Interviewer: How does a nanobody grip a mostly helical surface where methionines and aromatic rings lie among polar side chains? The target is formate dehydrogenase subunit delta from Spongiibacteraceae.

Target sequence: MTNVTTNTLDSAEHLVRMANSIAENLRHGASSDSDAAQQVAHHLRRFWAGSMKTQLKQYVLAGGQGLSDVARQAIDLIG

Starting nanobody, numbered sequentially rather than by an antibody scheme: EVQLVESGGGVVQPGGSLRLSCVASRIIDSLGVVAWYRQTPGNQRDWLATIFIDGMTFYADSVKGRFTVSRDNAKNTVYLQMNSLRPEDTALYYCRDYDRDYWGQGTLVTVSS

Computed backbone of the complex, before any changes:
């Protein structure tokens, strides 16, 4: 087994960083964490590639370390 | 077969600048979400920057403030402007299109003192 196959953190680190950044930006303009999460989910559905969303979902299933509450809620919303 | 083509690499002195280009080989294949990576021999590819189709951008800490990713959708091209280059930036530079899971063949950047 290669380290790339068993170390999903390296392949997902930039996705986590980007998701958290979007969540932080959208939270400042939102009325609640739930409203922010819906806006982040909308951004993920519209602009993120399918492979990126799959990697994020797999990352959450593996524990989701480092994801903000809003970002994690948004990833749960995209299904 | 659709591929991405990187260009703009070369040899430059420390403190110098280069602009890399990433184009889809066929005009009908619009670039999607594009990221730049770099790789030295024996190491995995390091993510540098990502640009979305709406122009939103993200950077790795190692290059933030020195590198700028941009896109020209009319030309189906993504650019990486690299400023304040350091010997540590010496690598083979790749672009990746996440929508089609394509990679380019790479363009070599050498920063030599």
């Amino acid at each position: 087994m290669t380290n790339v196959t068993t170390n999903t953190l390296d392949s997902a680190e930039h996705l986590v960083r980007m998701a958290n950044s979007i969540a932080e930006n959208l939270r400042h303009g939102a009325s609640s964490d739930s409203d922010a999460a819906q806006q982040v989910a909308h951004h993920l559905r519209r602009f993120w590639a399918g492979s990126m969303k799959t990697q994020l979902k797999q990352y959450v299933l593996a524990g989701g370390q480092g994801l903000s509450d809003v970002a994690r809620q948004a990833i749960d919303l995209i299904g | 077969e659709v591929q991405l083509v990187e260009s703009g690499g070369g040899v430059v002195q420390p403190g110098g600048s280069l602009r890399l280009s990433c184009v889809a080989s066929r005009i009908i294949d619009s670039l999607g979400v594009v990221a730049w990576y770099r790789q030295t021999p024996g190491n995995q590819r390091d993510w540098l920057a990502t640009i979305f189709i709406d122009g939103m951008t993200f950077y790795a800490d190692s290059v933030k403030g020195r590198f700028t990713v941009s896109r020209d959708n009319a030309k189906n091209t993504v650019y990486l402007q690299m400023n304040s280059l350091r010997p540590e930036d010496t690598a083979l530079y790749y672009c990746r299109d996440y929508d089609r899971d394509y990679w380019g063949q790479g363009t070599l950047v050498t920063v030599s003192s």

Designer: It has to cover the greasy parts while giving polar groups a partner. All structures and binding effects here are computed predictions, not laboratory measurements. Each mutant is compared with the working design, the best so far.

Interviewer: True or false: T50E+Y98N would favor binding.

Designer: False; it is predicted to disfavor binding strongly. The binder's T50 in CDR2 normally rests on target M18, while its Y98 in CDR3 hydrogen-bonds to target H14 and S51 and touches M52. The mutant has no reliable pose. A charge beside methionine or the lost ring could be responsible.

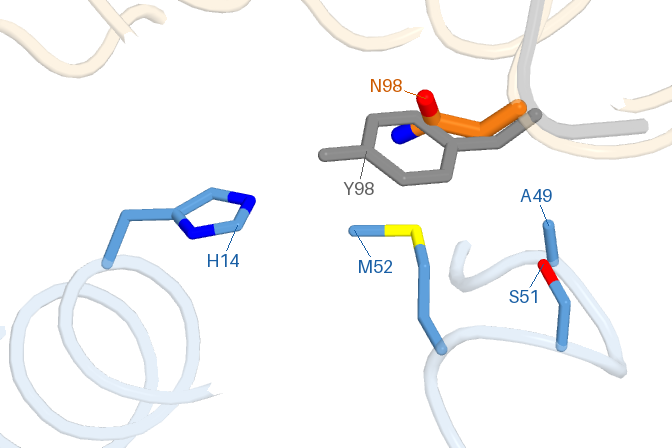
Y98N overlaid on the earlier pose near target H14, A49, S51 and M52, with the old side chain gray, the new orange and target residues blue. Here and below, any dashes link polar atoms that lie close in one sampled model; the text goes by what most predictions agree on, which may be fewer bonds.

Interviewer: Does T50W+F58N disrupt association?

Designer: Yes, severely in the prediction, which cannot place the binder with confidence. Binder F58 in CDR2 ordinarily covers target M18, S21 and I22. Asparagine may strip that cover, or tryptophan may crowd M18.

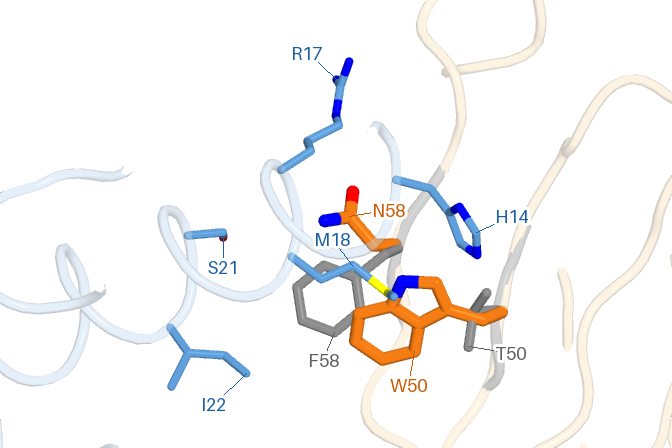
T50W+F58N overlaid on the earlier pose near target H14, R17, M18, S21 and I22.

Interviewer: Good or bad for binding: F58I+D99H?

Designer: Very bad, as modelled, with no dependable pose. Isoleucine lacks the flat face that binder F58 offers target M18 and I22, but CDR3's D99, which grazes target A49, changes too, so the cause is uncertain.

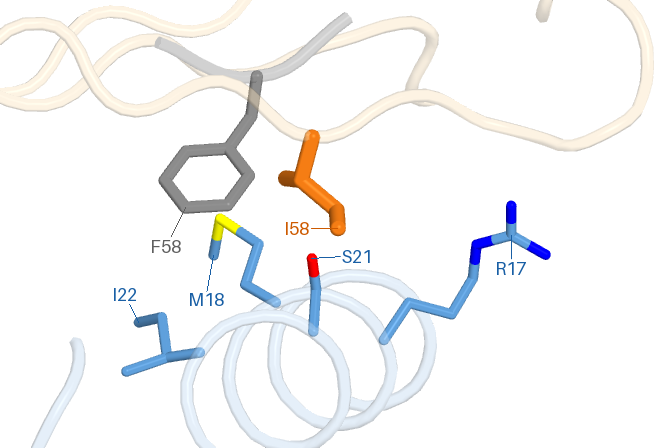
F58I beside target R17, M18, S21 and I22.

Interviewer: Would V33H+D99T favor binding?

Designer: No, predicted binding falls sharply and the pose becomes uncertain. Binder V33 in CDR1 normally meets target M52. A larger, polar histidine may fit poorly there, though D99T could contribute.

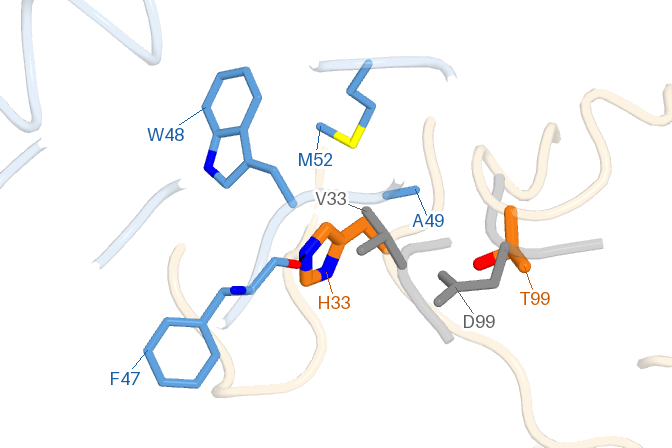
V33H+D99T near target F47, W48, A49 and M52.

Interviewer: Does I53S disrupt association?

Designer: No, predicted association improves, and this becomes the working design. Isoleucine at this CDR2 position leans on target F47, whereas serine only brushes it. Binder F52 gains contact with target H43, so the smaller neighbor may let the loop settle better.

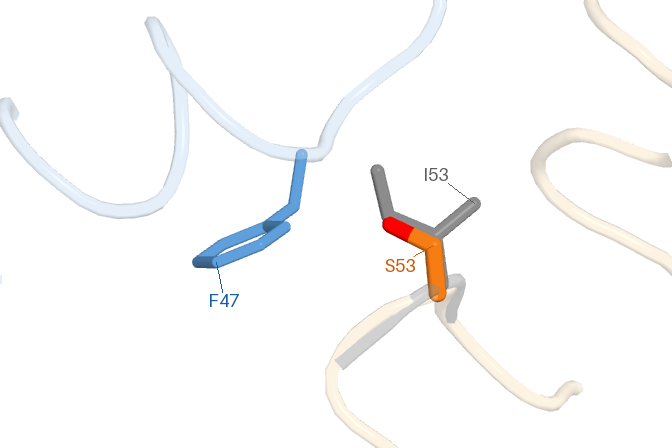
I53S beside target F47, with the old binder overlaid on the new pose.

Interviewer: Is D54E+Y59K good or bad for binding?

Designer: Very bad, by prediction. In CDR2, binder D54 hydrogen-bonds to target H43 and touches F47; glutamate keeps only the F47 contact. Binder F52 also loses target H43, and binder M56 loses target I22. The longer acid may be misplaced, although Y59K also removes a faint contact with target R17.

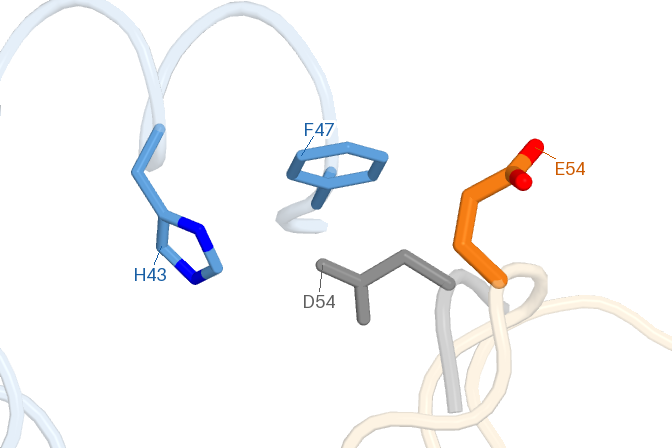
D54E beside target H43 and F47.

Interviewer: True or false: F52W would favor binding.

Designer: False; it is expected to weaken it. Either ring at this CDR2 position contacts target M18, H43, F47, W48 and M52. With tryptophan, however, binder F58 gives up target I22 and picks up R17, suggesting that the bulk displaces neighboring packing.

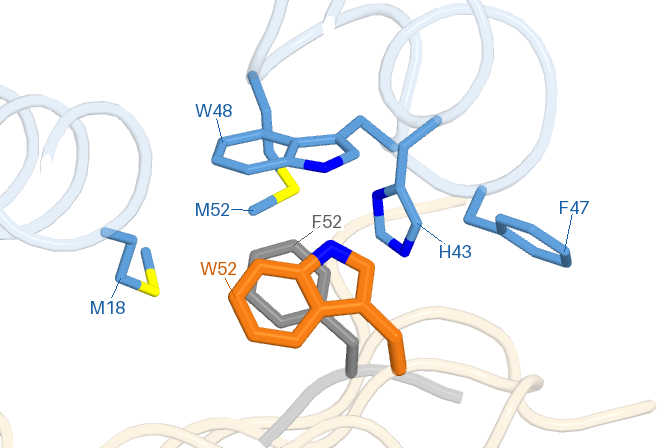
F52W among target M18, H43, F47, W48 and M52.

Interviewer: Does V33I disrupt association?

Designer: Yes, strongly, in the model. Isoleucine reaches beyond target M52 to W48 and A49, but binder D54 loses its hydrogen bond to target H43. The extra methylene may shift the binder, so added contacts need not mean a better fit.

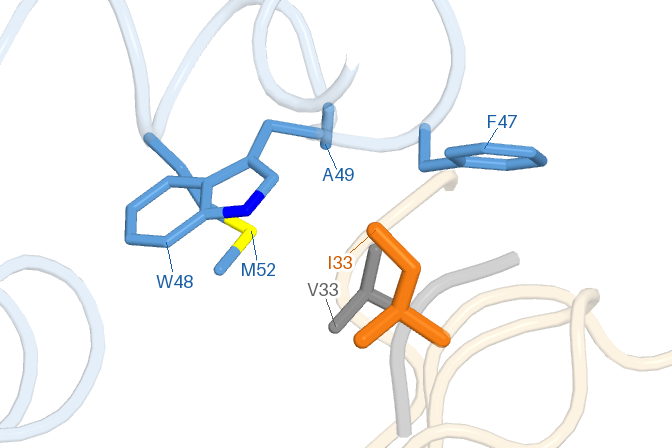
V33I beside target F47, W48, A49 and M52.

Interviewer: Good or bad for binding: L31D+V33P?

Designer: Good, as predicted, and both CDR1 mutations are carried forward. Binder position 31 has no lasting target contact either way, while proline keeps target M52 and adds A49. Its compact ring may fit well or stiffen the loop, but neither mutation can be credited alone.

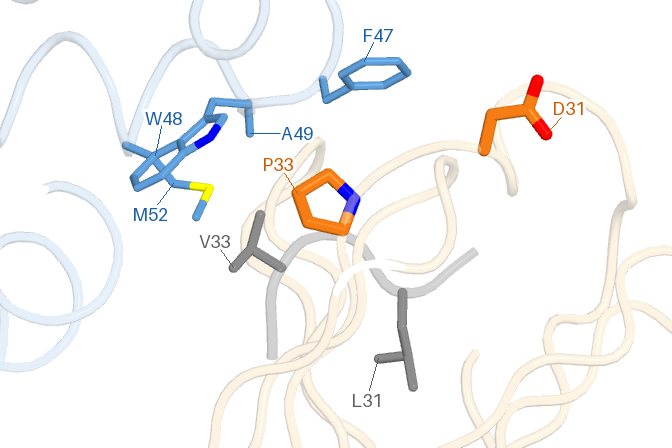
L31D+V33P with target F47, W48, A49 and M52.

Interviewer: Would Y98F favor binding?

Designer: No, the predicted loss is large. Phenylalanine still touches target M52 but cannot hydrogen-bond to H14. Only a hydroxyl is removed, which suggests that this bond is an important anchor.

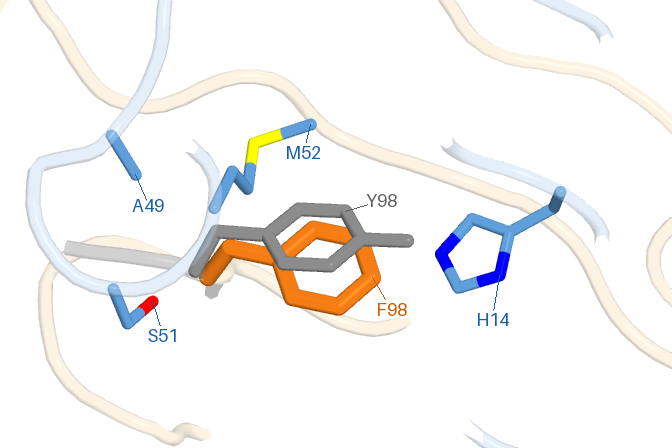
Y98F near target H14, A49, S51 and M52.

Interviewer: Does S53F+M56Y disrupt association?

Designer: Yes, modelled association weakens. Binder position 53 still only skims target F47, and tyrosine at CDR2 position 56 meets target I22 and H43, as methionine does. These contacts do not explain the decline.

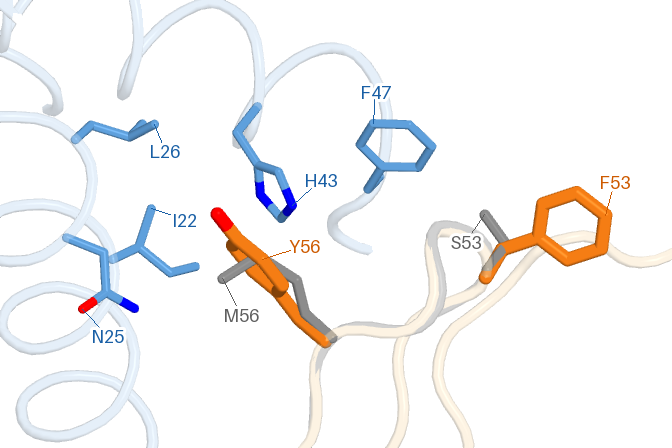
S53F+M56Y near target I22, N25, L26, H43 and F47.

Interviewer: Is G32L good or bad for binding?

Designer: Neither; predicted binding is about the same, so glycine stays. Leucine gives this CDR1 position a contact with target A49 that glycine lacks, and binder Y98 gains packing against target H14, without evident benefit.

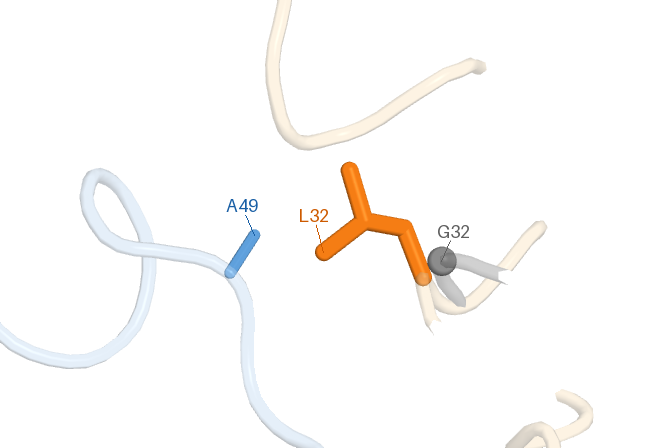
G32L beside target A49.

Interviewer: True or false: Y98E would favor binding.

Designer: False; it is computed to disfavor binding. Glutamate only grazes target H14, A49, S51 and M52, losing tyrosine's hydrogen bond to H14 and its packing against M52. Polarity alone seems insufficient, though the contacts do not explain why it costs less than phenylalanine.

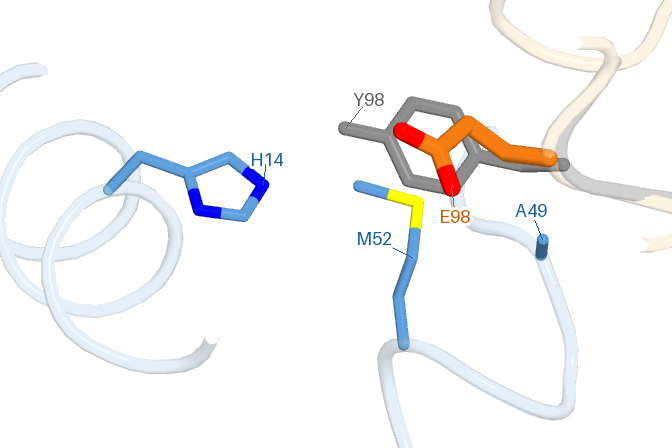
Y98E near target H14, A49 and M52.

Interviewer: Does P33L+F58Y disrupt association?

Designer: Yes, the model predicts a steep loss and finds no convincing pose. Leucine may crowd target A49 and M52, where the proline sits, or tyrosine's hydroxyl may be unwelcome around target M18, S21 and I22. Their effects cannot be separated.

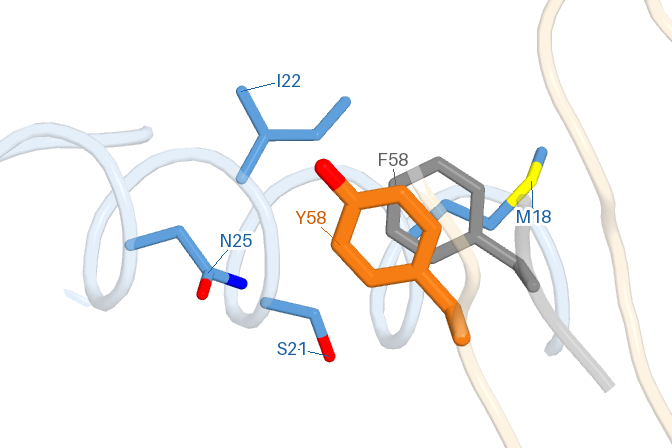
F58Y beside target M18, S21, I22 and N25.

Interviewer: Good or bad for binding: R100N+D101V?

Designer: Good, by prediction, and the pair joins the working design. Neither CDR3 position holds a steady target contact before or after. Yet binder D99 gains hydrogen bonds to the side chain and backbone of target S51, and binder Y98 packs against target H14, while framework Y37 loses its hydrogen bond to that histidine. Removing the charges may reshape the loop.

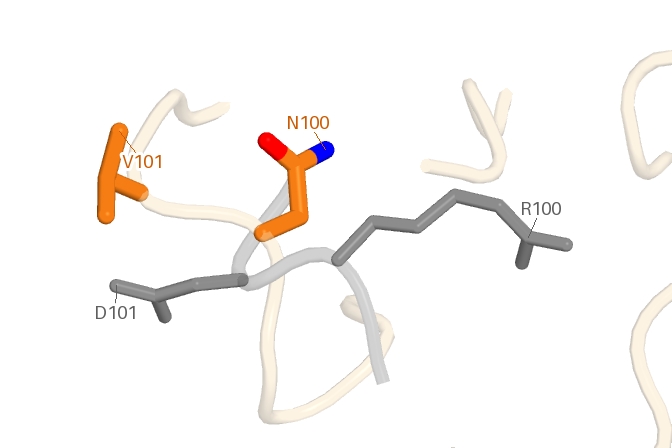
R100N+D101V, with no target residue close enough to be drawn.

Interviewer: Would D54L favor binding?

Designer: No, predicted binding drops. Leucine retains target F47 but cannot hydrogen-bond to H43. As in the glutamate mutant, binder F52 loses target H43 and binder M56 loses target I22, suggesting that aspartate helps position CDR2.

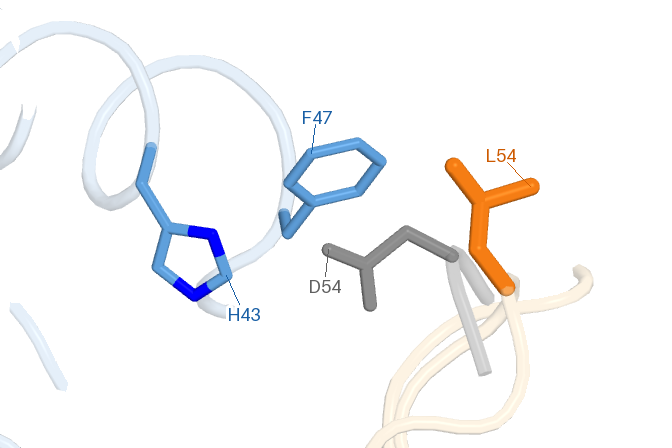
D54L beside target H43 and F47.

Interviewer: With CDR3 now altered, does Y98F disrupt association?

Designer: Yes, and the predicted penalty is again large. Phenylalanine keeps the backbone hydrogen bond to target S51 and the contact with M52, but loses both bonding and packing with H14. The hydroxyl appears to matter in either setting.

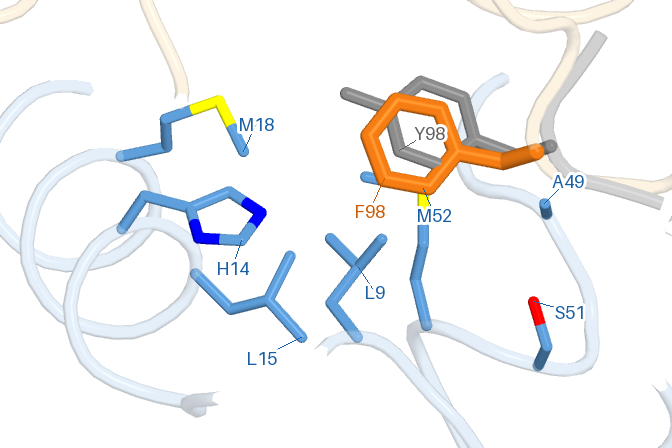
Y98F among target L9, H14, L15, M18, A49, S51 and M52.

Interviewer: Which design is best overall?

Designer: The one carrying L31D+V33P+I53S+R100N+D101V. Its predicted binding is far better than the starting design's, and its interface is modelled with confidence.

Final sequence: EVQLVESGGGVVQPGGSLRLSCVASRIIDSDGPVAWYRQTPGNQRDWLATIFSDGMTFYADSVKGRFTVSRDNAKNTVYLQMNSLRPEDTALYYCRDYDNVYWGQGTLVTVSS

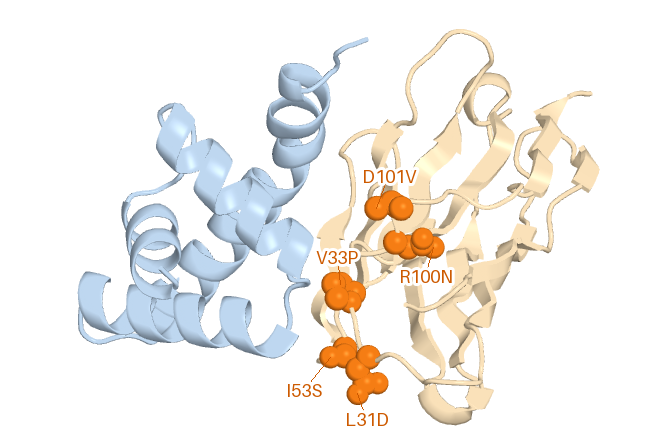
The whole final complex, with the target pale blue, the binder pale orange and side chains that differ from the start as orange spheres.

Interviewer: What does this target want from a binder?

Designer: The predictions favor a closely fitted hydrophobic center. Binder F52 sits among target M18, H43, F47, W48 and M52, with binder T50, M56 and F58 extending the cover over target M18 and I22. Phenylalanine is preferred to tryptophan at 52. Every mutant altering binder 50 or 58 fares badly, though always with a second mutation.

Around that center, they favor precise polar partners: binder Y98 for target H14, and binder D54 for target H43. Binder D99 also bonds to target S51, framework D61 forms a salt bridge with target R17, and framework W47 rests against target H14. Small serine suits binder 53, and compact proline at 33, alongside D31, suits target A49 and M52. Uncharged residues at binder 100 and 101 are favored as a pair.

They argue against extra bulk at binder 33 or 52, and against replacing D54 or Y98, even with a close chemical relative.